# Redesigning a minibinder against a HigA antidote protein

The target is a bacterial addiction module antidote protein of the HigA family.

Target sequence: MHNPPHPGELLHDLWLEPMGLSITAAAKHLHVSRKTLSEIVNGKAAISSEMAVRLELAFGKSAASWLAHQAEYDLWQLKSKRQDLDITRLAPVAA

Starting binder sequence: MSEAEREAVEEVRRLFEAYLESGDEAALAELIRTVREKVEEYPGWELYLELRRFLKEALEAARRR

The predicted pose of the binder on its target:
């Protein structure tokens, strides 16, 4: 599996940029601080469930789909750390 | 990618080429709308990366006009 992009890139590329909508203006419409939205767009912060709902209301892409993209990104970020968790597969229950 | 996802890429490519040929704002709007629909229908990141290449080039072309 290739490295998935942070979902903030989708927000920027598919909505903000083609609409000519600044981070400041989008944040105002979403009723969040500019810093909050900027961190998401720049891949510094995750899309929370509440933010996913705000994005659905504003832009139409479903909250569940925003969260799915975030989950794929998060799991990829953990790929190099899986062995550090030191968890082995539990044996199946005997048939 | 699935065959359906490859068909989505081809559909978007045709819209992109139509916009480049015509310069029509309606064609650009259709391209944007279609990319958004495909990314919602097929939430895989691979499709998004393919489609965004067309969208970014179209937006660059629009700015030069």
């Amino acid at each position: 599996m290739h490295n998935p992009p942070h979902p903030g890139e989708l927000l920027h590329d598919l909505w903000l940029e083609p609409m000519g909508l600044s981070i400041t203006a989008a944040a105002k419409h979403l009723h969040v601080s500019r810093k909050t939205l900027s961190e998401i767009v720049n891949g510094k912060a995750a899309i929370s469930s509440e933010m996913a709902v705000r994005l659905e209301l504003a832009f139409g892409k479903s909250a569940a789909s925003w969260l799915a993209h975030q989950a794929e990104y998060d799991l990829w970020q953990l790929k190099s750390k899986r062995q550090d968790l030191d968890i082995t597969r539990l044996a199946p229950v005997a048939a | 990618m699935s065959e359906a996802e490859r068909e989505a890429v081809e559909e978007v490519r045709r819209l992109f080429e139509a916009y480049l040929e015509s310069g029509d704002e309606a064609a650009l709007a259709e391209l944007i709308r279609t990319v958004r629909e495909k990314v919602e229908e097929y939430p895989g990141w691979e499709l998004y990366l393919e489609l965004r290449r067309f969208l970014k080039e179209a937006l660059e072309a629009a700015r030069r006009r």

Nothing here was measured; every structure and every effect on binding is a prediction.

## Trial 1: V39L/L55M

As a variant of the starting binder, V39L/L55M was predicted to bind far more weakly. Both new side chains still lay against target L14, and M55 also reached target P18, but binder K56 stopped packing against target D13. These small shifts did not readily explain so large a drop. The starting binder remained the working design.

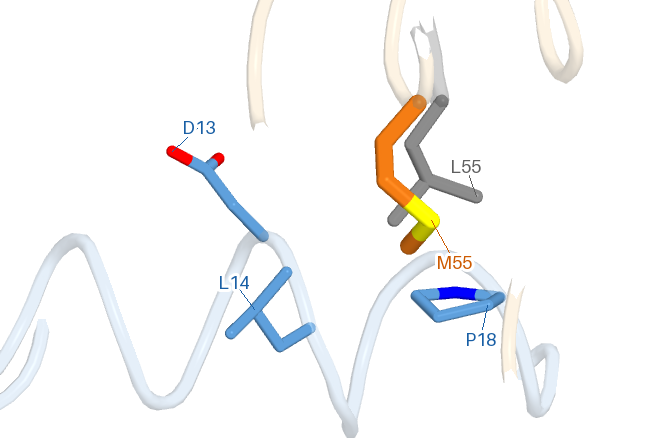
Binder change L55M, with the old side chain in gray, the new one in orange, and target D13, L14 and P18 in blue. Only one of the repeated predictions is pictured each time, with dashes for its possible hydrogen bonds; the description keeps to bonds found in a majority of the models.

## Trial 2: I32M/L59M

With I32M/L59M introduced, the computed verdict was severe impairment, and the pair was dropped. Both methionines kept contact with target P18, but binder position 59 no longer touched target E17. Flexible methionines may have cradled the proline ring less well than the branched side chains did.

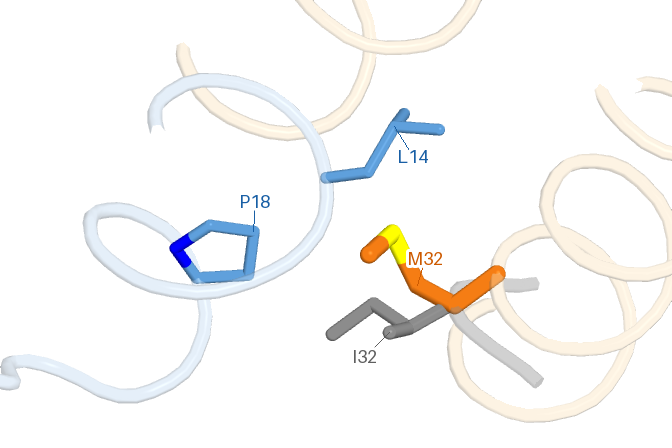
Binder change I32M beside target L14 and P18.

## Trial 3: R36L/L49M

In the R36L/L49M variant, predicted recognition of the target was poorer. Binder R36 had rested on target W15 and hydrogen-bonded to the backbone of target L14; leucine, having no side-chain donor, kept only the packing. Binder E40 also lost bonds to target K61 and S62. Firmer contact between M49 and target P5 apparently did not compensate, and neither change was kept.

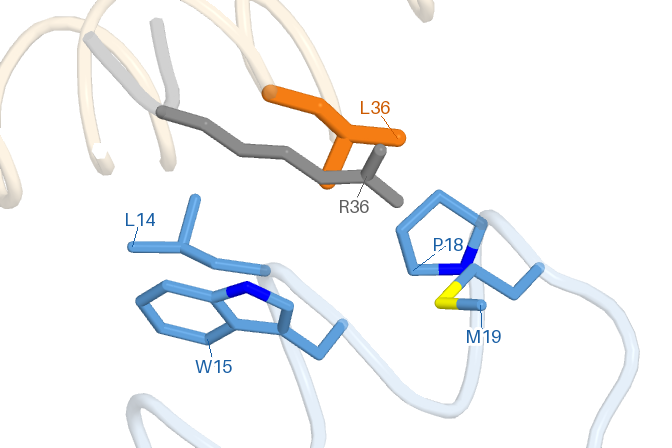
Binder change R36L with target L14, W15, P18 and M19.

## Trial 4: R36K/E46K

Relative to the working design, R36K/E46K was modelled as a much weaker binder and was discarded. K36 preserved the positive charge and the contact with target W15, yet lost the bond to the target L14 backbone, suggesting that charge alone was insufficient. Binder position 46 made no lasting target contact as either residue.

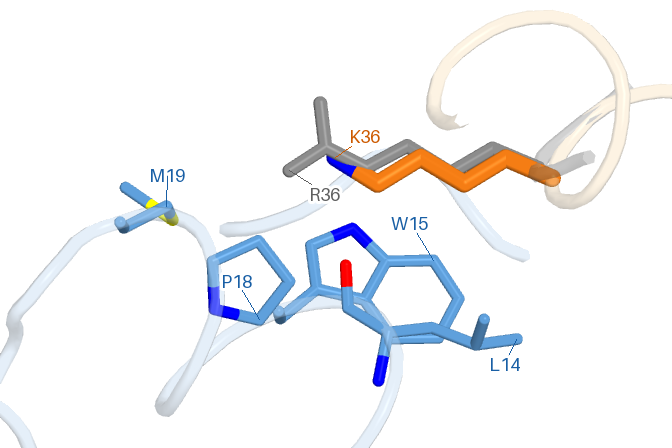
Binder change R36K near target L14, W15, P18 and M19.

## Trial 5: V39F/Y48Q

For V39F/Y48Q, the forecast was a large impairment, and the working design stood. Binder V39 had touched target L14, while Y48 had covered target P5, L10 and L14 and hydrogen-bonded to target D13 and the E9 backbone. The variant could not be placed reliably on the target, so its new contacts were unknown.

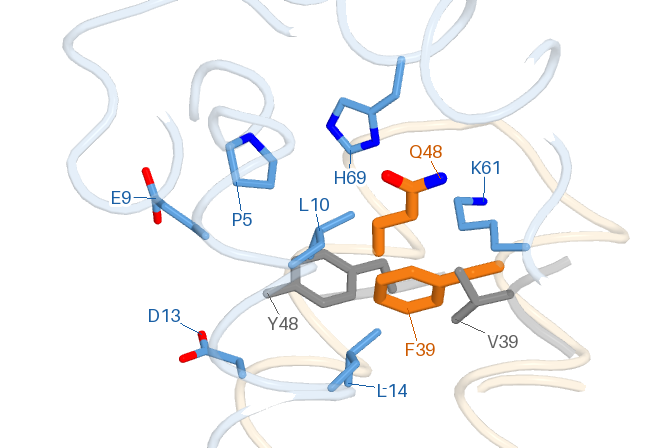
Binder changes V39F/Y48Q with target residues including L10, D13 and L14.

## Trial 6: V39W/W45Q

Computed recognition was poorer in the V39W/W45Q variant, which was set aside. W39 reached target L10 as well as L14. Binder W45 had spread over target H2, P4 and P5, whereas glutamine touched only P4. Hydrogen bonds from binder E40, P43 and Y48 also disappeared, perhaps because bulk at position 39 shifted the fit.

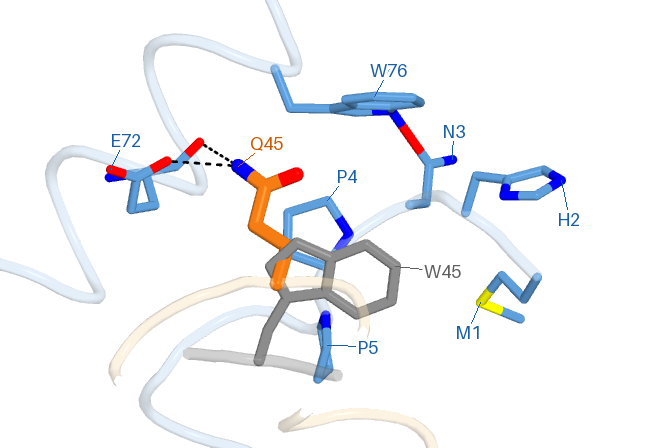
Binder change W45Q with target M1 through P5, E72 and W76.

## Trial 7: R52I/R63V

The R52I/R63V variant was expected to bind more weakly than the working design and was not retained. Binder R52 had formed salt bridges with target E9 and D13, and R63 with target E17. I52 merely leaned on D13, and V63 had no stable partner. This acidic stretch of target helix seemed to prefer positive side chains.

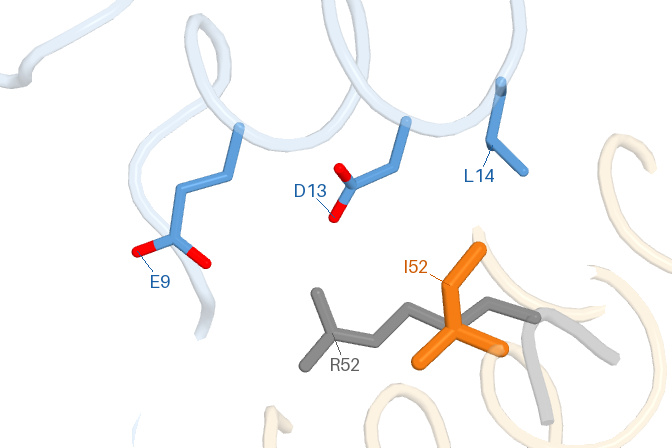
Binder change R52I facing target E9, D13 and L14.

## Trial 8: R36I/E40S

Introducing R36I/E40S brought a steep predicted loss of binding, so the working design stayed. I36 packed against target L14 and W15 without the backbone hydrogen bond. Binder E40 had formed a salt bridge with target K61 and hydrogen bonds with target S62 and S65; the short serine only grazed the surface. Losing polar anchors at both positions probably contributed.

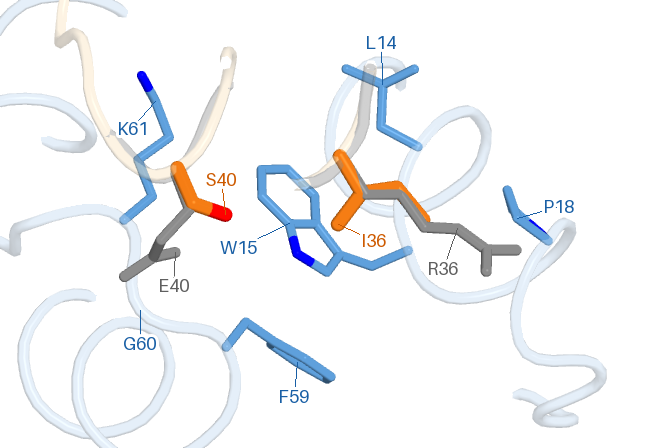
Binder changes R36I/E40S, with the old binder overlaid on the new pose, near target L14, W15 and F59 through K61.

## Trial 9: R36Q/E40R

In the R36Q/E40R variant, modelled recognition was better. Q36 kept both the packing on target W15 and the bond to the target L14 backbone, which leucine, lysine and isoleucine had lost. R40 gave up the glutamate's polar contacts, instead bonding to the backbone of target F59 and lying along target G60 and K61. Donors that reach backbone carbonyls appeared to suit this patch, although neither change was tested alone. Both entered the working design.

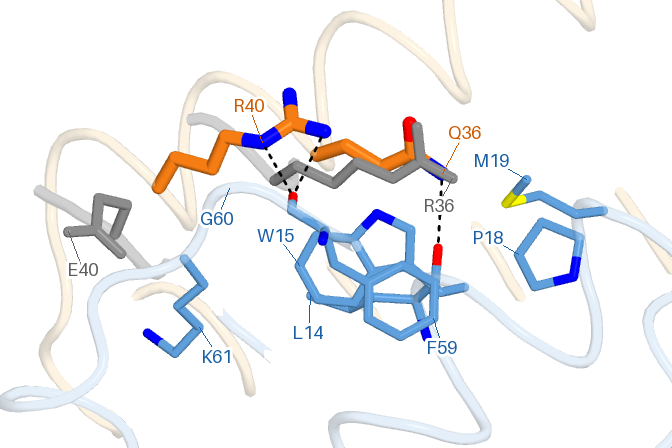
Binder changes R36Q/E40R with target residues including L14, W15, F59, G60 and K61.

## Trial 10: I32L/L55M

As a variant of the new working design, I32L/L55M was a far weaker predicted binder and was dropped. L32 still met target P18, and M55 met target L14 and P18 as leucine had. The contacts offered little explanation, though L55M had also accompanied the large drop in trial 1.

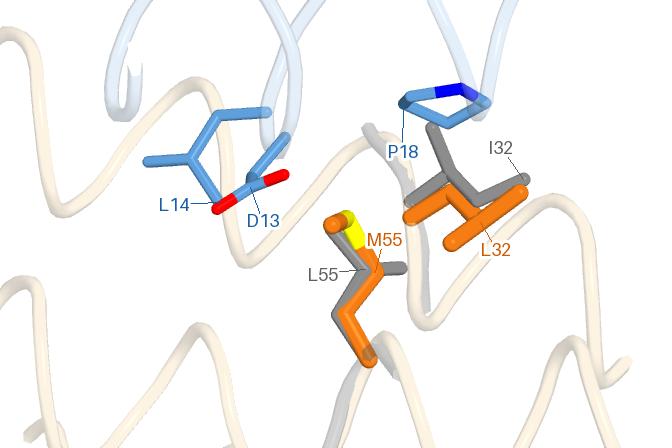
Binder changes I32L/L55M around target D13, L14 and P18.

## Trial 11: Y48K/L55Y

With Y48K/L55Y, the computed verdict was a major impairment, and neither change was adopted. Binder Y48 had packed against target L10 and L14, and L55 against target L14 and P18. No trustworthy arrangement of the new complex emerged, so a buried charge or a crowded ring remained only guesses.

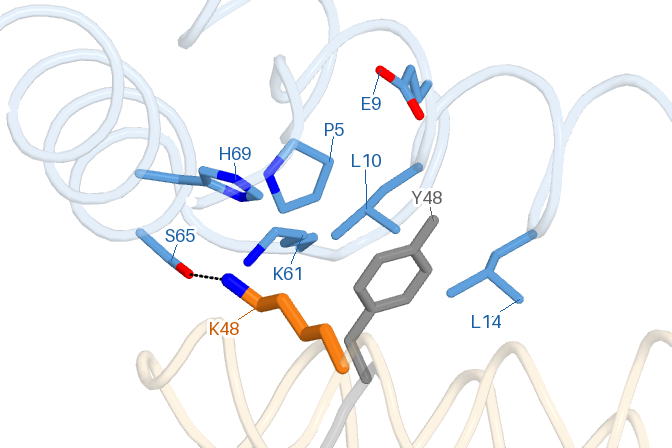
Binder change Y48K with target residues including E9, L10, L14 and H69.

## Trial 12: Y48L/R52K

Predicted recognition improved in the Y48L/R52K variant, which became the working design. L48 gave up the tyrosine's hydrogen bond to target D13 and settled against target H69. K52 preserved the salt bridges to target E9 and D13 while adding packing on target L10, D13 and L14. The smaller leucine may have made room for the lysine's hydrocarbon stem, but their contributions could not be separated.

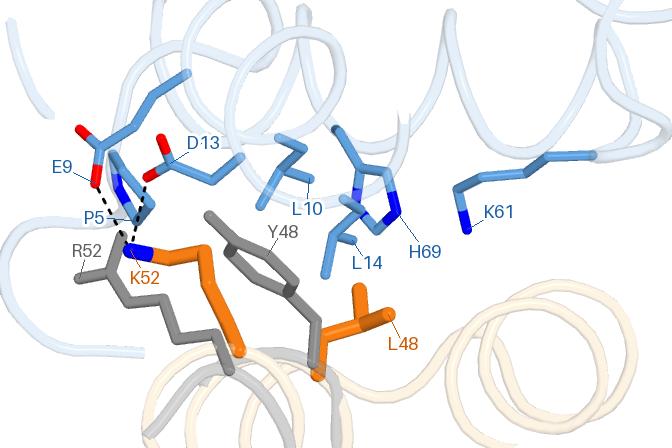
Binder changes Y48L/R52K with target residues including E9, L10, D13, L14 and H69.

## Trial 13: V39A/W45I

Built on that design, V39A/W45I was predicted to be a stronger binder, and both changes were carried forward. A39 let go of target L14 but kept its contact with target W15 and its backbone bond to target K61. I45 nestled against target M1, H69 and E72, surrendering the tryptophan's contacts with target P4, P5 and L10 and its hydrogen bond to E72. Binder L48 traded target H69 for L10. Together, the smaller side chains may have let the helices seat more comfortably.

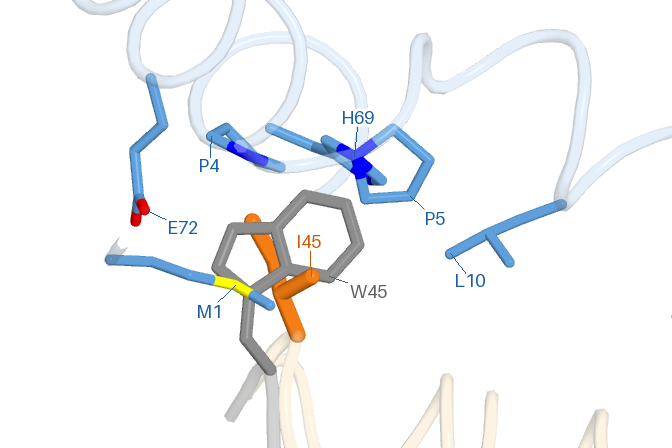
Binder change W45I among target M1, P4, P5, L10, H69 and E72.

## Trial 14: L48V/L49K

Once L48V/L49K was introduced, modelled binding was impaired, and the pair was rejected. Binder L48 had spanned target L10 and L14, but the shorter valine reached only L10. K49 kept target P5, while both it and binder I45 lost target M1. Thinner hydrophobic coverage was a plausible cause.

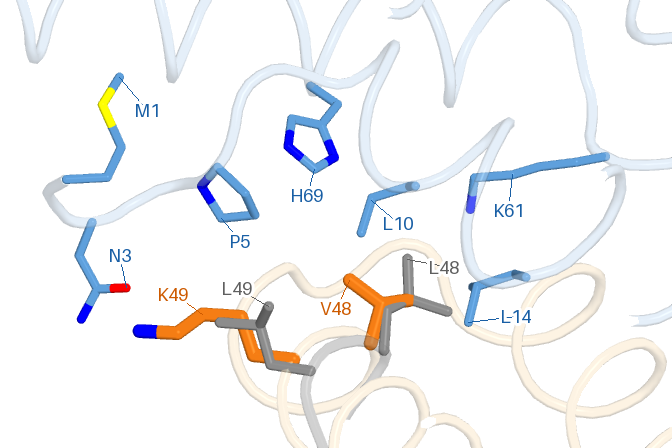
Binder changes L48V/L49K with target residues including M1, P5, L10 and L14.

## Trial 15: I45N/L55Q

The I45N/L55Q variant showed poorer computed recognition and was not kept. N45 hydrogen-bonded to target H69 and E72 but left target M1. Q55 bonded to the target D13 backbone and still touched P18, but left target L14. Polar groups must shed water to form such bonds, which probably did not repay the lost packing.

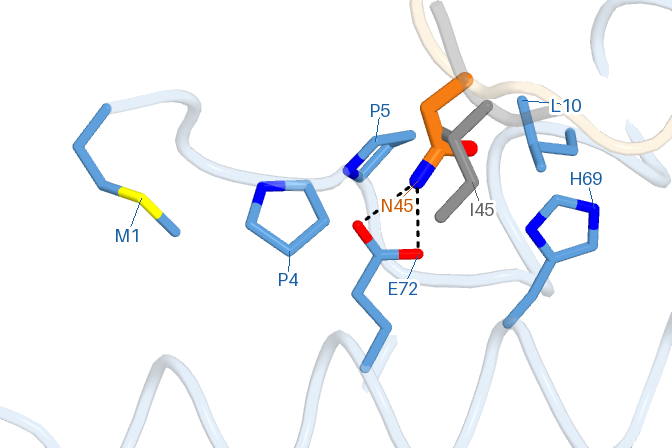
Binder change I45N with target residues including M1, H69 and E72.

## Trial 16: P43D/K52R

P43D/K52R was predicted to bind about as well as the working design, which stayed in place. D43 hydrogen-bonded to target S65, which the proline had only brushed. R52 kept the salt bridges to target E9 and D13 and added contact with target L10. The extra contacts brought no evident net gain.

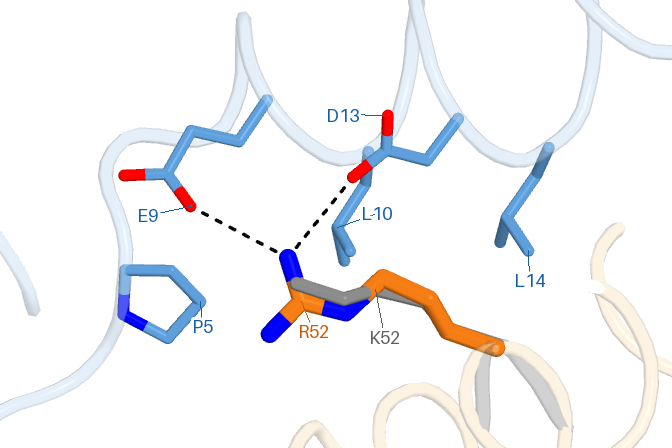
Binder change K52R beside target P5, E9, L10, D13 and L14.

## The resulting design and the target's preferences

The best design carried R36Q/V39A/E40R/W45I/Y48L/R52K, from trials 9, 12 and 13. It was predicted to bind far better than the starting binder, with a confidently modelled interface.

Final sequence: MSEAEREAVEEVRRLFEAYLESGDEAALAELIRTVQEKAREYPGIELLLELKRFLKEALEAARRR

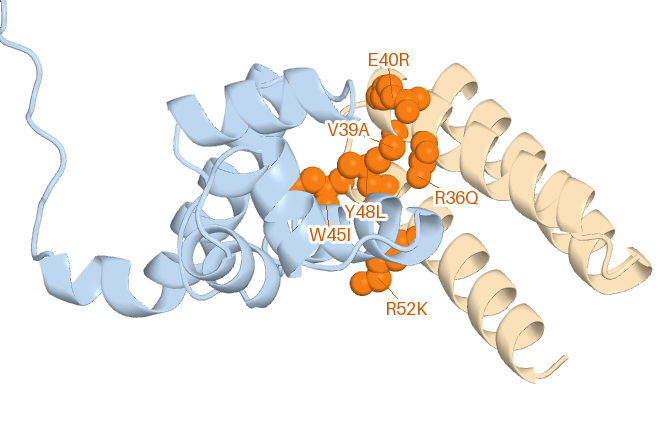
The whole final complex, with the target in pale blue, the binder in pale orange, and side chains that differ from the start as orange spheres.

Because changes came in pairs, preferences at single positions are inferences. The predictions favored aliphatic side chains over the target's hydrophobic surface: binder L48 on target L10 and L14, binder L55 on target L14 and P18, and binder I32 and L59 around that same proline. Nearby, binder I45 covered target M1, H69 and E72, and binder L49 covered target M1 and P5.

Around this core, they favored positive residues at binder positions 52, 56 and 63, facing target E9, D13 and E17. They also favored hydrogen-bond donors at binder positions 36 and 40 that reached the backbone of target L14 and F59, with a small residue at binder position 39 beside target W15.

In the binder, the predictions argued against enlarging position 39, replacing I32 or L55, removing the positive charges, losing the hydrogen bond from position 36, or putting glutamine, asparagine or lysine at the aliphatic positions.